Stepwise changes to a minibinder against an acetoacetate metabolism regulator

The target is the acetoacetate metabolism regulator of Gammaproteobacteria, a two-component response regulator, possibly represented here by a single domain.

Target sequence: MMDICKDTAKIALSQASVLISGESGTGKELIARAIHYNSRRAKGPFIKVNCAALPESLLESELFGHEKGAFTGAQTLRQGLFERANEGTLLLDEIGEMPLVLQAKLLRILQEREFERIGGHQTIKVDIRIIAATNRDLQAW

Starting binder: MRESEYELIPVPVEGEIPIDDNVIERASEMIAEALSKAEEKDRPILGIYIKVNRLSENQLKIEIYFVLEKR

Modelled complex:
């Protein structure tokens, strides 16, 4: 019975959205890795992105990728991190620094399991576990 | 996210874990125990909130909360 209960917990953990809070340097990445490596996605990629490390346009291009010609300087197709994290786990560190327009697109991915590259019309299906991290203290009642 | 559509329920699984070669395994065991207790509430689990505090150079404190759908 214990193995069945643990298997059920691993399945549920793999399905639920996760938010981790704590001050910088507190080990949030360690907890995110614990979730990944003890999930059904453990053999898939684990990718970390710091939402505060890039200006909005670069962050959007890194996450969603872009088609050739999507904007000035988009000379080739670029596969984004959401595509590269397929069947794996993506840690979005400093999620509170993500611009509102990107938050809206992220919600579509969480709900629809799909997105489009910048400047593209192709629907890309993905299966990603998203873990968000923040140094902001959310209400925890 | 609207509070009228969900509840954040504390799970009585919190603890200090050493930062050593077993930290990931110990964190996973705490999360699995907390999830098992949350499933006893018999409501859909929408999300998991984990609060992490560093107590010392060798110790983490973890608090686990589940976001459940209202009845």
């Amino acid at each position: 019975m214990m193995d069945i209960c643990k298997d059920t917990a691993k399945i549920a953990l793999s399905q639920a959205s996760v938010l981790i809070s704590g001050e910088s340097g507190t080990g949030k990445e360690l907890i995110a890795r614990a979730i990944h490596y003890n999930s059904r996605r453990a053999k898939g990629p684990f990718i970390k992105v710091n939402c505060a490390a890039l200006p909005e346009s670069l962050l959007e291009s890194e996450l969603f990728g872009h088609e050739k010609g999507a904007f000035t300087g988009a000379q080739t197709l670029r596969q984004g991190l959401f595509e590269r994290a397929n069947e794996g786990t993506l840690l979005l560190d400093e999620i509170g620094e993500m611009p509102l327009v990107l938050q809206a697109k992220l919600l579509r991915i969480l709900q629809e399991r799909e997105f489009e590259r910048i400047g593209g019309h192709q629907t890309i299906k993905v299966d990603i576990r998203i873990i968000a991290a923040t140094n902001r203290d959310l209400q925890a009642w | 996210m609207r509070e009228s559509e969900y509840e954040l329920i504390p799970v009585p699984v919190e603890g200090e874990i050493p930062i050593d070669d077993n930290v990931i395994e110990r964190a996973s065991e705490m999360i699995a125990e907390a999830l098992s207790k949350a499933e006893e509430k018999d409501r859909p689990i929408l999300g998991i909130y984990i609060k992490v505090n560093r107590l010392s150079e060798n110790q983490l404190k973890i608090e686990i909360y589940f976001v459940l759908e209202k009845r």

All structures and binding outcomes below are computed predictions, not laboratory measurements.

The first step, S28L/L35A, alters the binder's helix, where Ser28 hydrogen-bonds to the backbone of target Ala34 and touches Asn38, while Leu35 has no steady contact. The pair likely leaves complex formation unaffected. The binder shifts and Leu28 rests against Ala34, suggesting that the serine's hydrogen bond is dispensable. The starting sequence remains the working design.

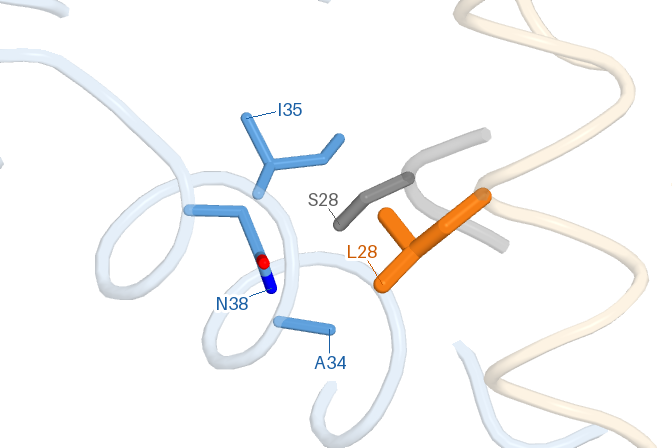
S28L near target Ala34, Ile35 and Asn38, with the old side chain gray, the new one orange and target residues blue. Each close-up shows one of several predicted models, with close polar atoms joined by dashes; the text counts only contacts that most of the models share.

Y49I/I50W/I62Y alters two binder strands. Tyr49 touches target Leu19, Ser21 and Leu138, Ile50 forms backbone hydrogen bonds with Leu19 and Ser21, and Ile50 and Ile62 both meet target Ile31. The predicted binding call is a loss. No reliable complex emerges, so crowding by tryptophan is only a guess.

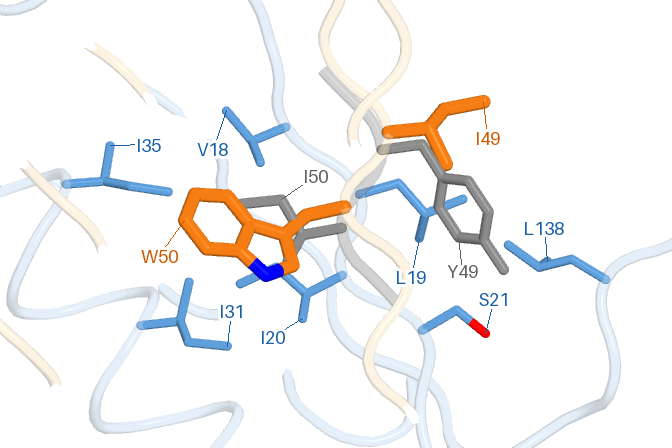
I50W and Y49I with target Val18 to Ser21, Ile31 and Ile35.

A32R/Y49Q/I62Y replaces the same Tyr49 and Ile62, along with helix residue Ala32, which has no steady contact. I would call it a predicted loser for binding. In a shifted pose, Arg32 hydrogen-bonds to target Asn38, but Gln49 only grazes Leu19 and Tyr62 finds no steady partner. Lost nonpolar contact may outweigh the new bond.

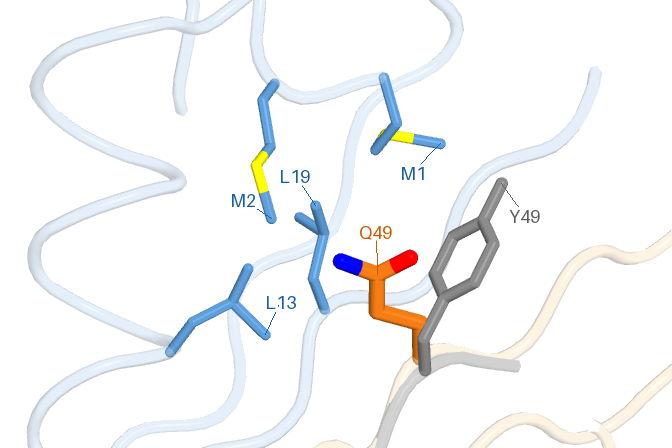
Y49Q near target Leu13 and Leu19, with the old binder laid onto the new pose.

In A27M/I48M, helix residue Ala27 only brushes target Ile31 and Ala34, while strand residue Ile48 pairs through its backbone with Ser17 and Leu19. The variant is predicted to bind less strongly than the working design. Met27 reaches Ile31 and Ala34, and Met48 adds Val18, yet binder Ile24 and Ser28 lose contacts. The extra bulk may unseat the helix.

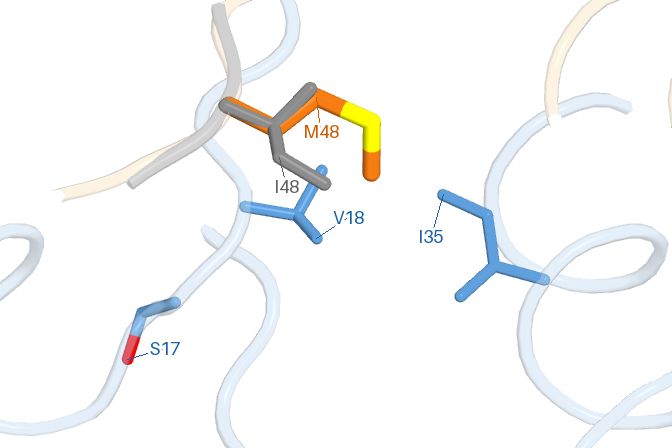
I48M beside target Ser17, Val18 and Ile35, with the old binder laid onto the new pose.

E39V replaces a helix glutamate with no steady target contact. When it is introduced, predicted binding is essentially unchanged. Val39 also stays clear of the target, which probably explains the tolerance, and the change is not kept.

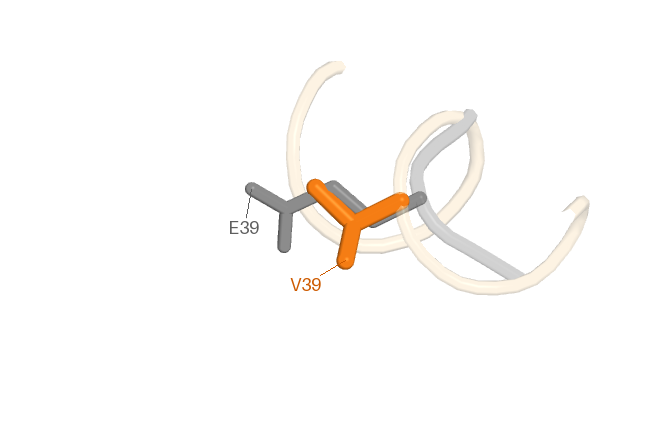
E39V, with the old binder laid onto the new pose and no target residue close enough to draw.

I50T changes only the strand isoleucine that meets target Ile31. The modelled grip loosens, and the binder can no longer be placed reliably. Threonine keeps the branched shape but is smaller and carries a hydroxyl, probably a poor match for this hydrophobic surface.

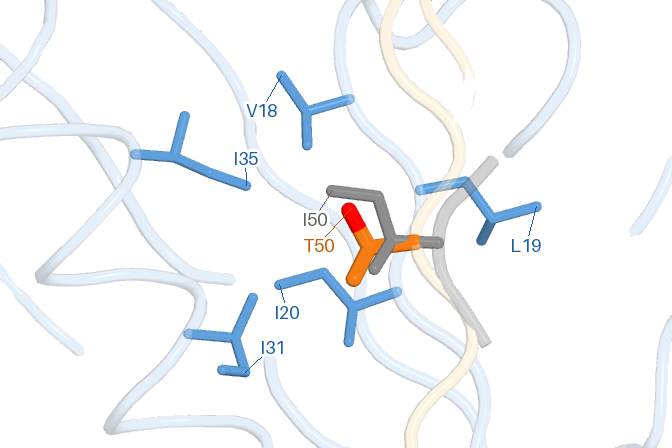
I50T among target Val18, Leu19, Ile20, Ile31 and Ile35.

P10M/G47W/I50V alters Ile50 again, along with two other strand residues: Pro10, without steady contact, and Gly47, which skims target Ala16 and Ser17. The combination likely disfavors complex formation. Trp47 reaches target Ala12, Leu19 and Trp141, and Val50 touches Ile20, but the binder shifts and its helix loses contacts with Arg33 and Asn38. The tryptophan may be responsible, though it is not tested alone.

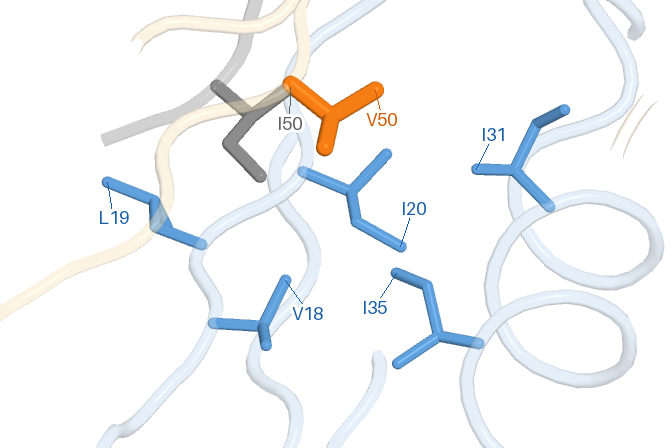
I50V among target Val18, Leu19, Ile20, Ile31 and Ile35.

I24F replaces a helix residue lying against target Arg33 and Ala34. The computed binding call is a gain. Phe24 keeps both partners and adds Leu30 and Tyr37, so its ring appears to cover more of the target helix, even as binder Ser28 loses its contacts. This becomes the working design.

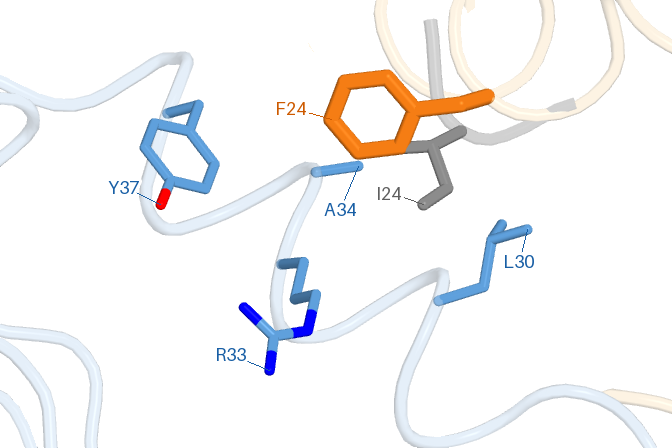
I24F against target Leu30, Arg33, Ala34 and Tyr37, with the old binder laid onto the new pose.

In A32E/L60E, helix residue Ala32 and strand residue Leu60 lightly touch target Asn38 and Thr26, respectively. I would call the pair a loser for predicted binding. Glu60 meets Thr26 and hydrogen-bonds to the Gly27 backbone, but Glu32 has no steady partner and binder Ile31 loses target Ala34. Partly burying a charge may cost more than the bond returns.

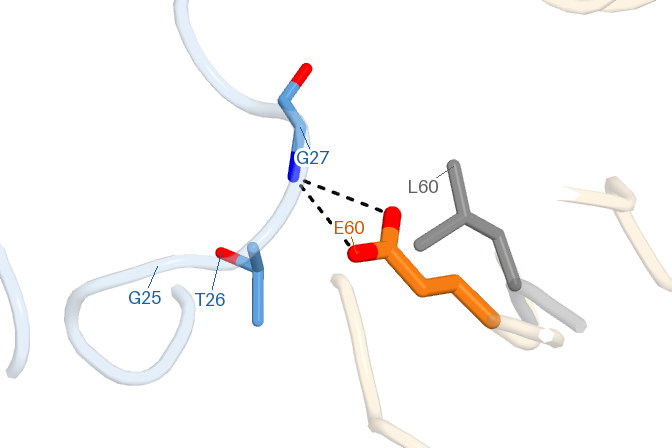
L60E beside target Gly25, Thr26 and Gly27.

A27G/I50V trims Ala27, which brushes target Leu30, Ile31 and Ala34, and Ile50, which now contacts Val18, Ile20, Ile31 and Ile35. The variant is expected to bind less strongly than the working design. Gly27 only grazes Ala34, and the Val50 side chain keeps only Ile20. Thinner packing, or glycine destabilizing the helix, could be responsible.

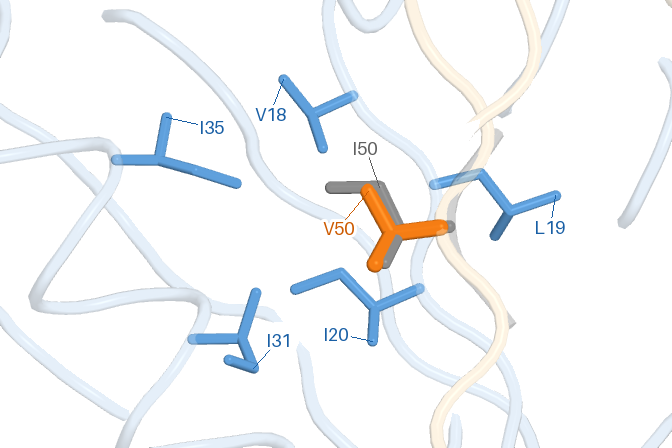
I50V with target Val18, Leu19, Ile20, Ile31 and Ile35.

Y49L/I50V/K51R spans three consecutive strand positions. Tyr49 touches target Leu19 and hydrogen-bonds to Ser21, Asp137 and Leu138, Ile50 has the hydrophobic contacts just described, and Lys51 forms a salt bridge with Asp137. With these changes, predicted binding improves. Leu49 lies against target Ala9 and Leu19, Val50 holds Ile20 and Ile31, and Arg51 makes only glancing contacts. Nonpolar fit may matter more here than the lost polar bonds, but no single change can be credited. All three enter the working design.

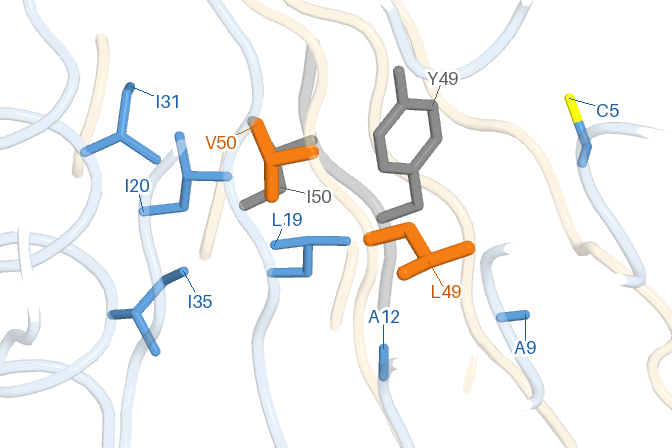
I50V and Y49L with target Ala9, Leu19, Ile20, Ile31 and Ile35.

In V52A/I62F, Val52 pairs with the backbone of target Ser21 and touches Thr26, while Ile62, on the neighboring strand, meets target Ile31. The modelled grip tightens. Ala52 keeps valine's contacts, Phe62 reaches Gly27 as well as Ile31, and the binder's helix gains contacts. The smaller residue may make room for the ring to lie over the glycine. Both changes are carried forward.

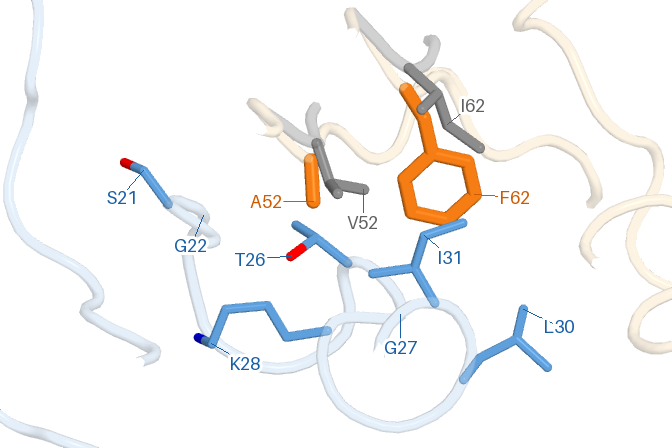
V52A and I62F near target Ser21, Thr26, Gly27 and Ile31.

A32G removes a helix methyl group that just reaches target Asn38. It likely has no real effect on complex formation. Gly32 makes the same marginal contact, suggesting that the methyl adds little, and the alanine stays.

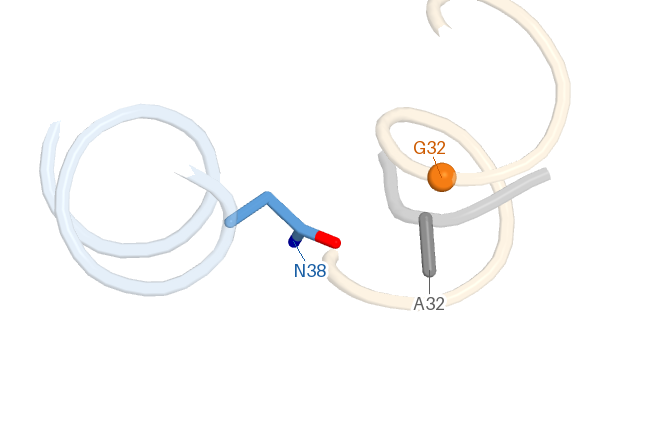
A32G beside target Asn38.

A52P replaces the alanine that pairs with target Ser21 and touches Thr26. The predicted binding call is a large loss. Pro52 contacts target Ile20, Thr26 and Ile31, but the backbone bond disappears and the binder shifts. Proline has no amide hydrogen to donate, so it probably disrupts the strand pairing.

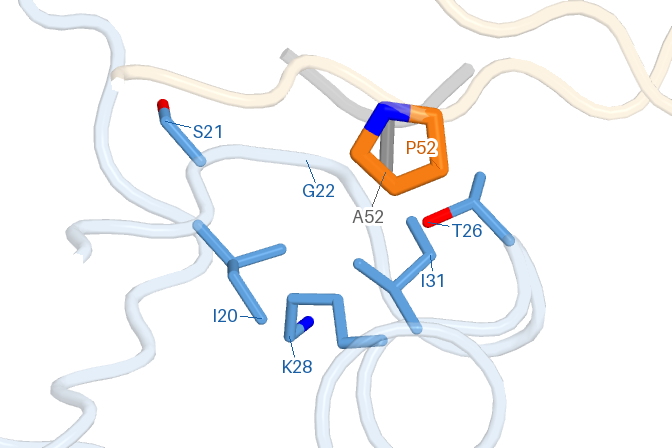
A52P among target Ile20, Ser21, Thr26 and Ile31.

G47S/A52P combines that change with one at Gly47, which skims target Ser17. I would call it a predicted loser, though a less severe one than proline alone. Ser47 hydrogen-bonds to the backbone of target Ala16, perhaps compensating in part. Pro52 still lacks the Ser21 bond, and binder Phe62 loses target Gly27.

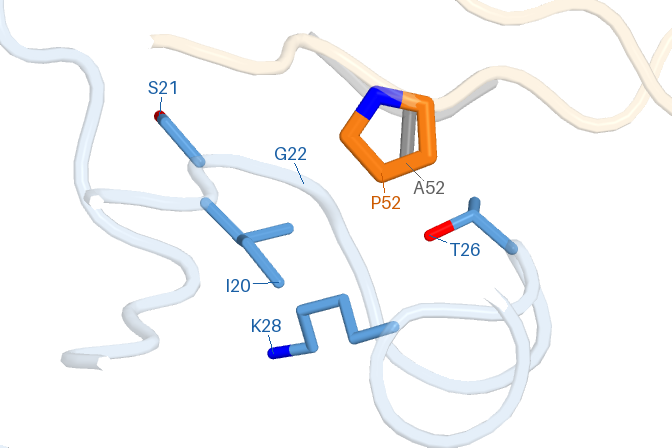
A52P beside target Ile20, Ser21, Gly22 and Thr26.

I31V shortens the binder helix residue that contacts target Ile31, Ala34, Ile35 and Asn38. The variant is predicted to bind about as strongly as the working design. Valine keeps the same partners, so the extra carbon seems unnecessary. Isoleucine is retained.

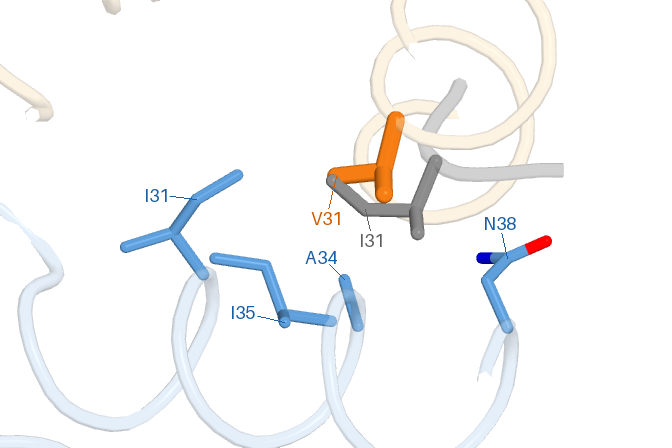
Binder change I31V facing target Ile31, Ala34, Ile35 and Asn38.

E29K/F62I alters helix residue Glu29, which has no steady contact, and Phe62, which covers target Gly27 and Ile31. When the pair is introduced, predicted binding is greatly weakened. Ile62 keeps only Ile31, and the binder's helix loses contacts with target Leu30, Ile31 and Asn38. Since Lys29 also stays off the target, removing the ring is the likelier cause, although the charge reversal could act indirectly.

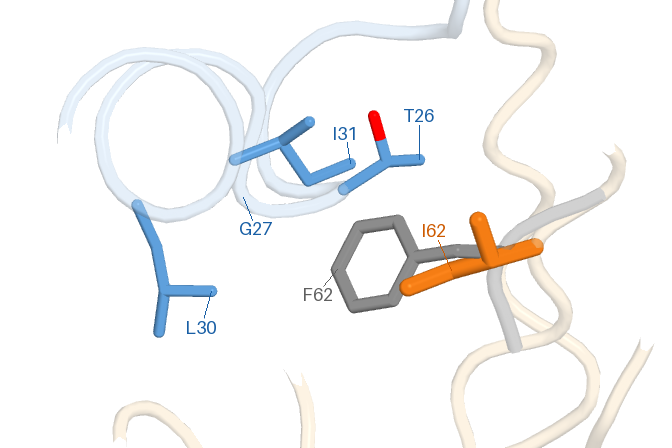
F62I near target Thr26, Gly27, Leu30 and Ile31.

The best design overall carries I24F/Y49L/I50V/K51R/V52A/I62F. It has a confidently modelled interface and is predicted to bind far better than the starting sequence.

Final binder: MRESEYELIPVPVEGEIPIDDNVFERASEMIAEALSKAEEKDRPILGILVRANRLSENQLKFEIYFVLEKR

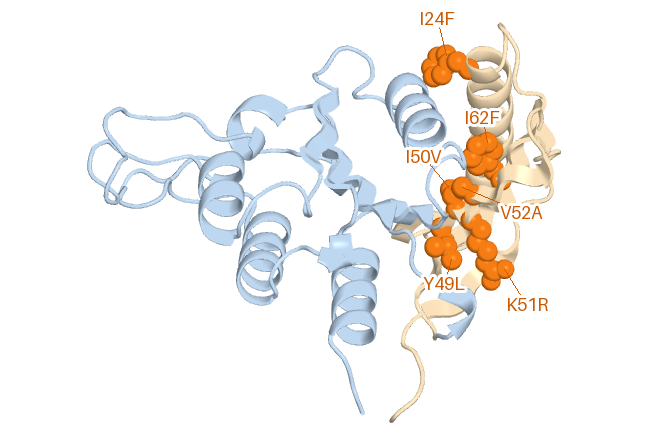
The final complex, with the target pale blue, the binder pale orange and side chains that differ from the start as orange spheres.

The predictions favor a binder whose positions 48, 50 and 52 pair through the backbone with target Ser17, Leu19 and Ser21. Along this strand they favor modest nonpolar side chains: leucine at 49 against target Leu19, isoleucine or valine at 50 against Ile20 and Ile31, and alanine at 52, tested together with phenylalanine at 62 over Gly27 and Ile31. Binder Arg54 and Leu60 rest on target Thr26, and the salt bridge from position 51 appears dispensable.

On the binder's helix, the predictions favor phenylalanine at 24, spanning target Leu30 to Tyr37, and isoleucine or valine at 31, with alanine retained at 27. They argue most directly against proline at 52 and threonine at 50. Methionine or glycine at 27, charges at 32 or 60, tryptophan at 47 or 50, and tyrosine at 62 appear only in losing combinations, so they warrant caution without being individually at fault for certain.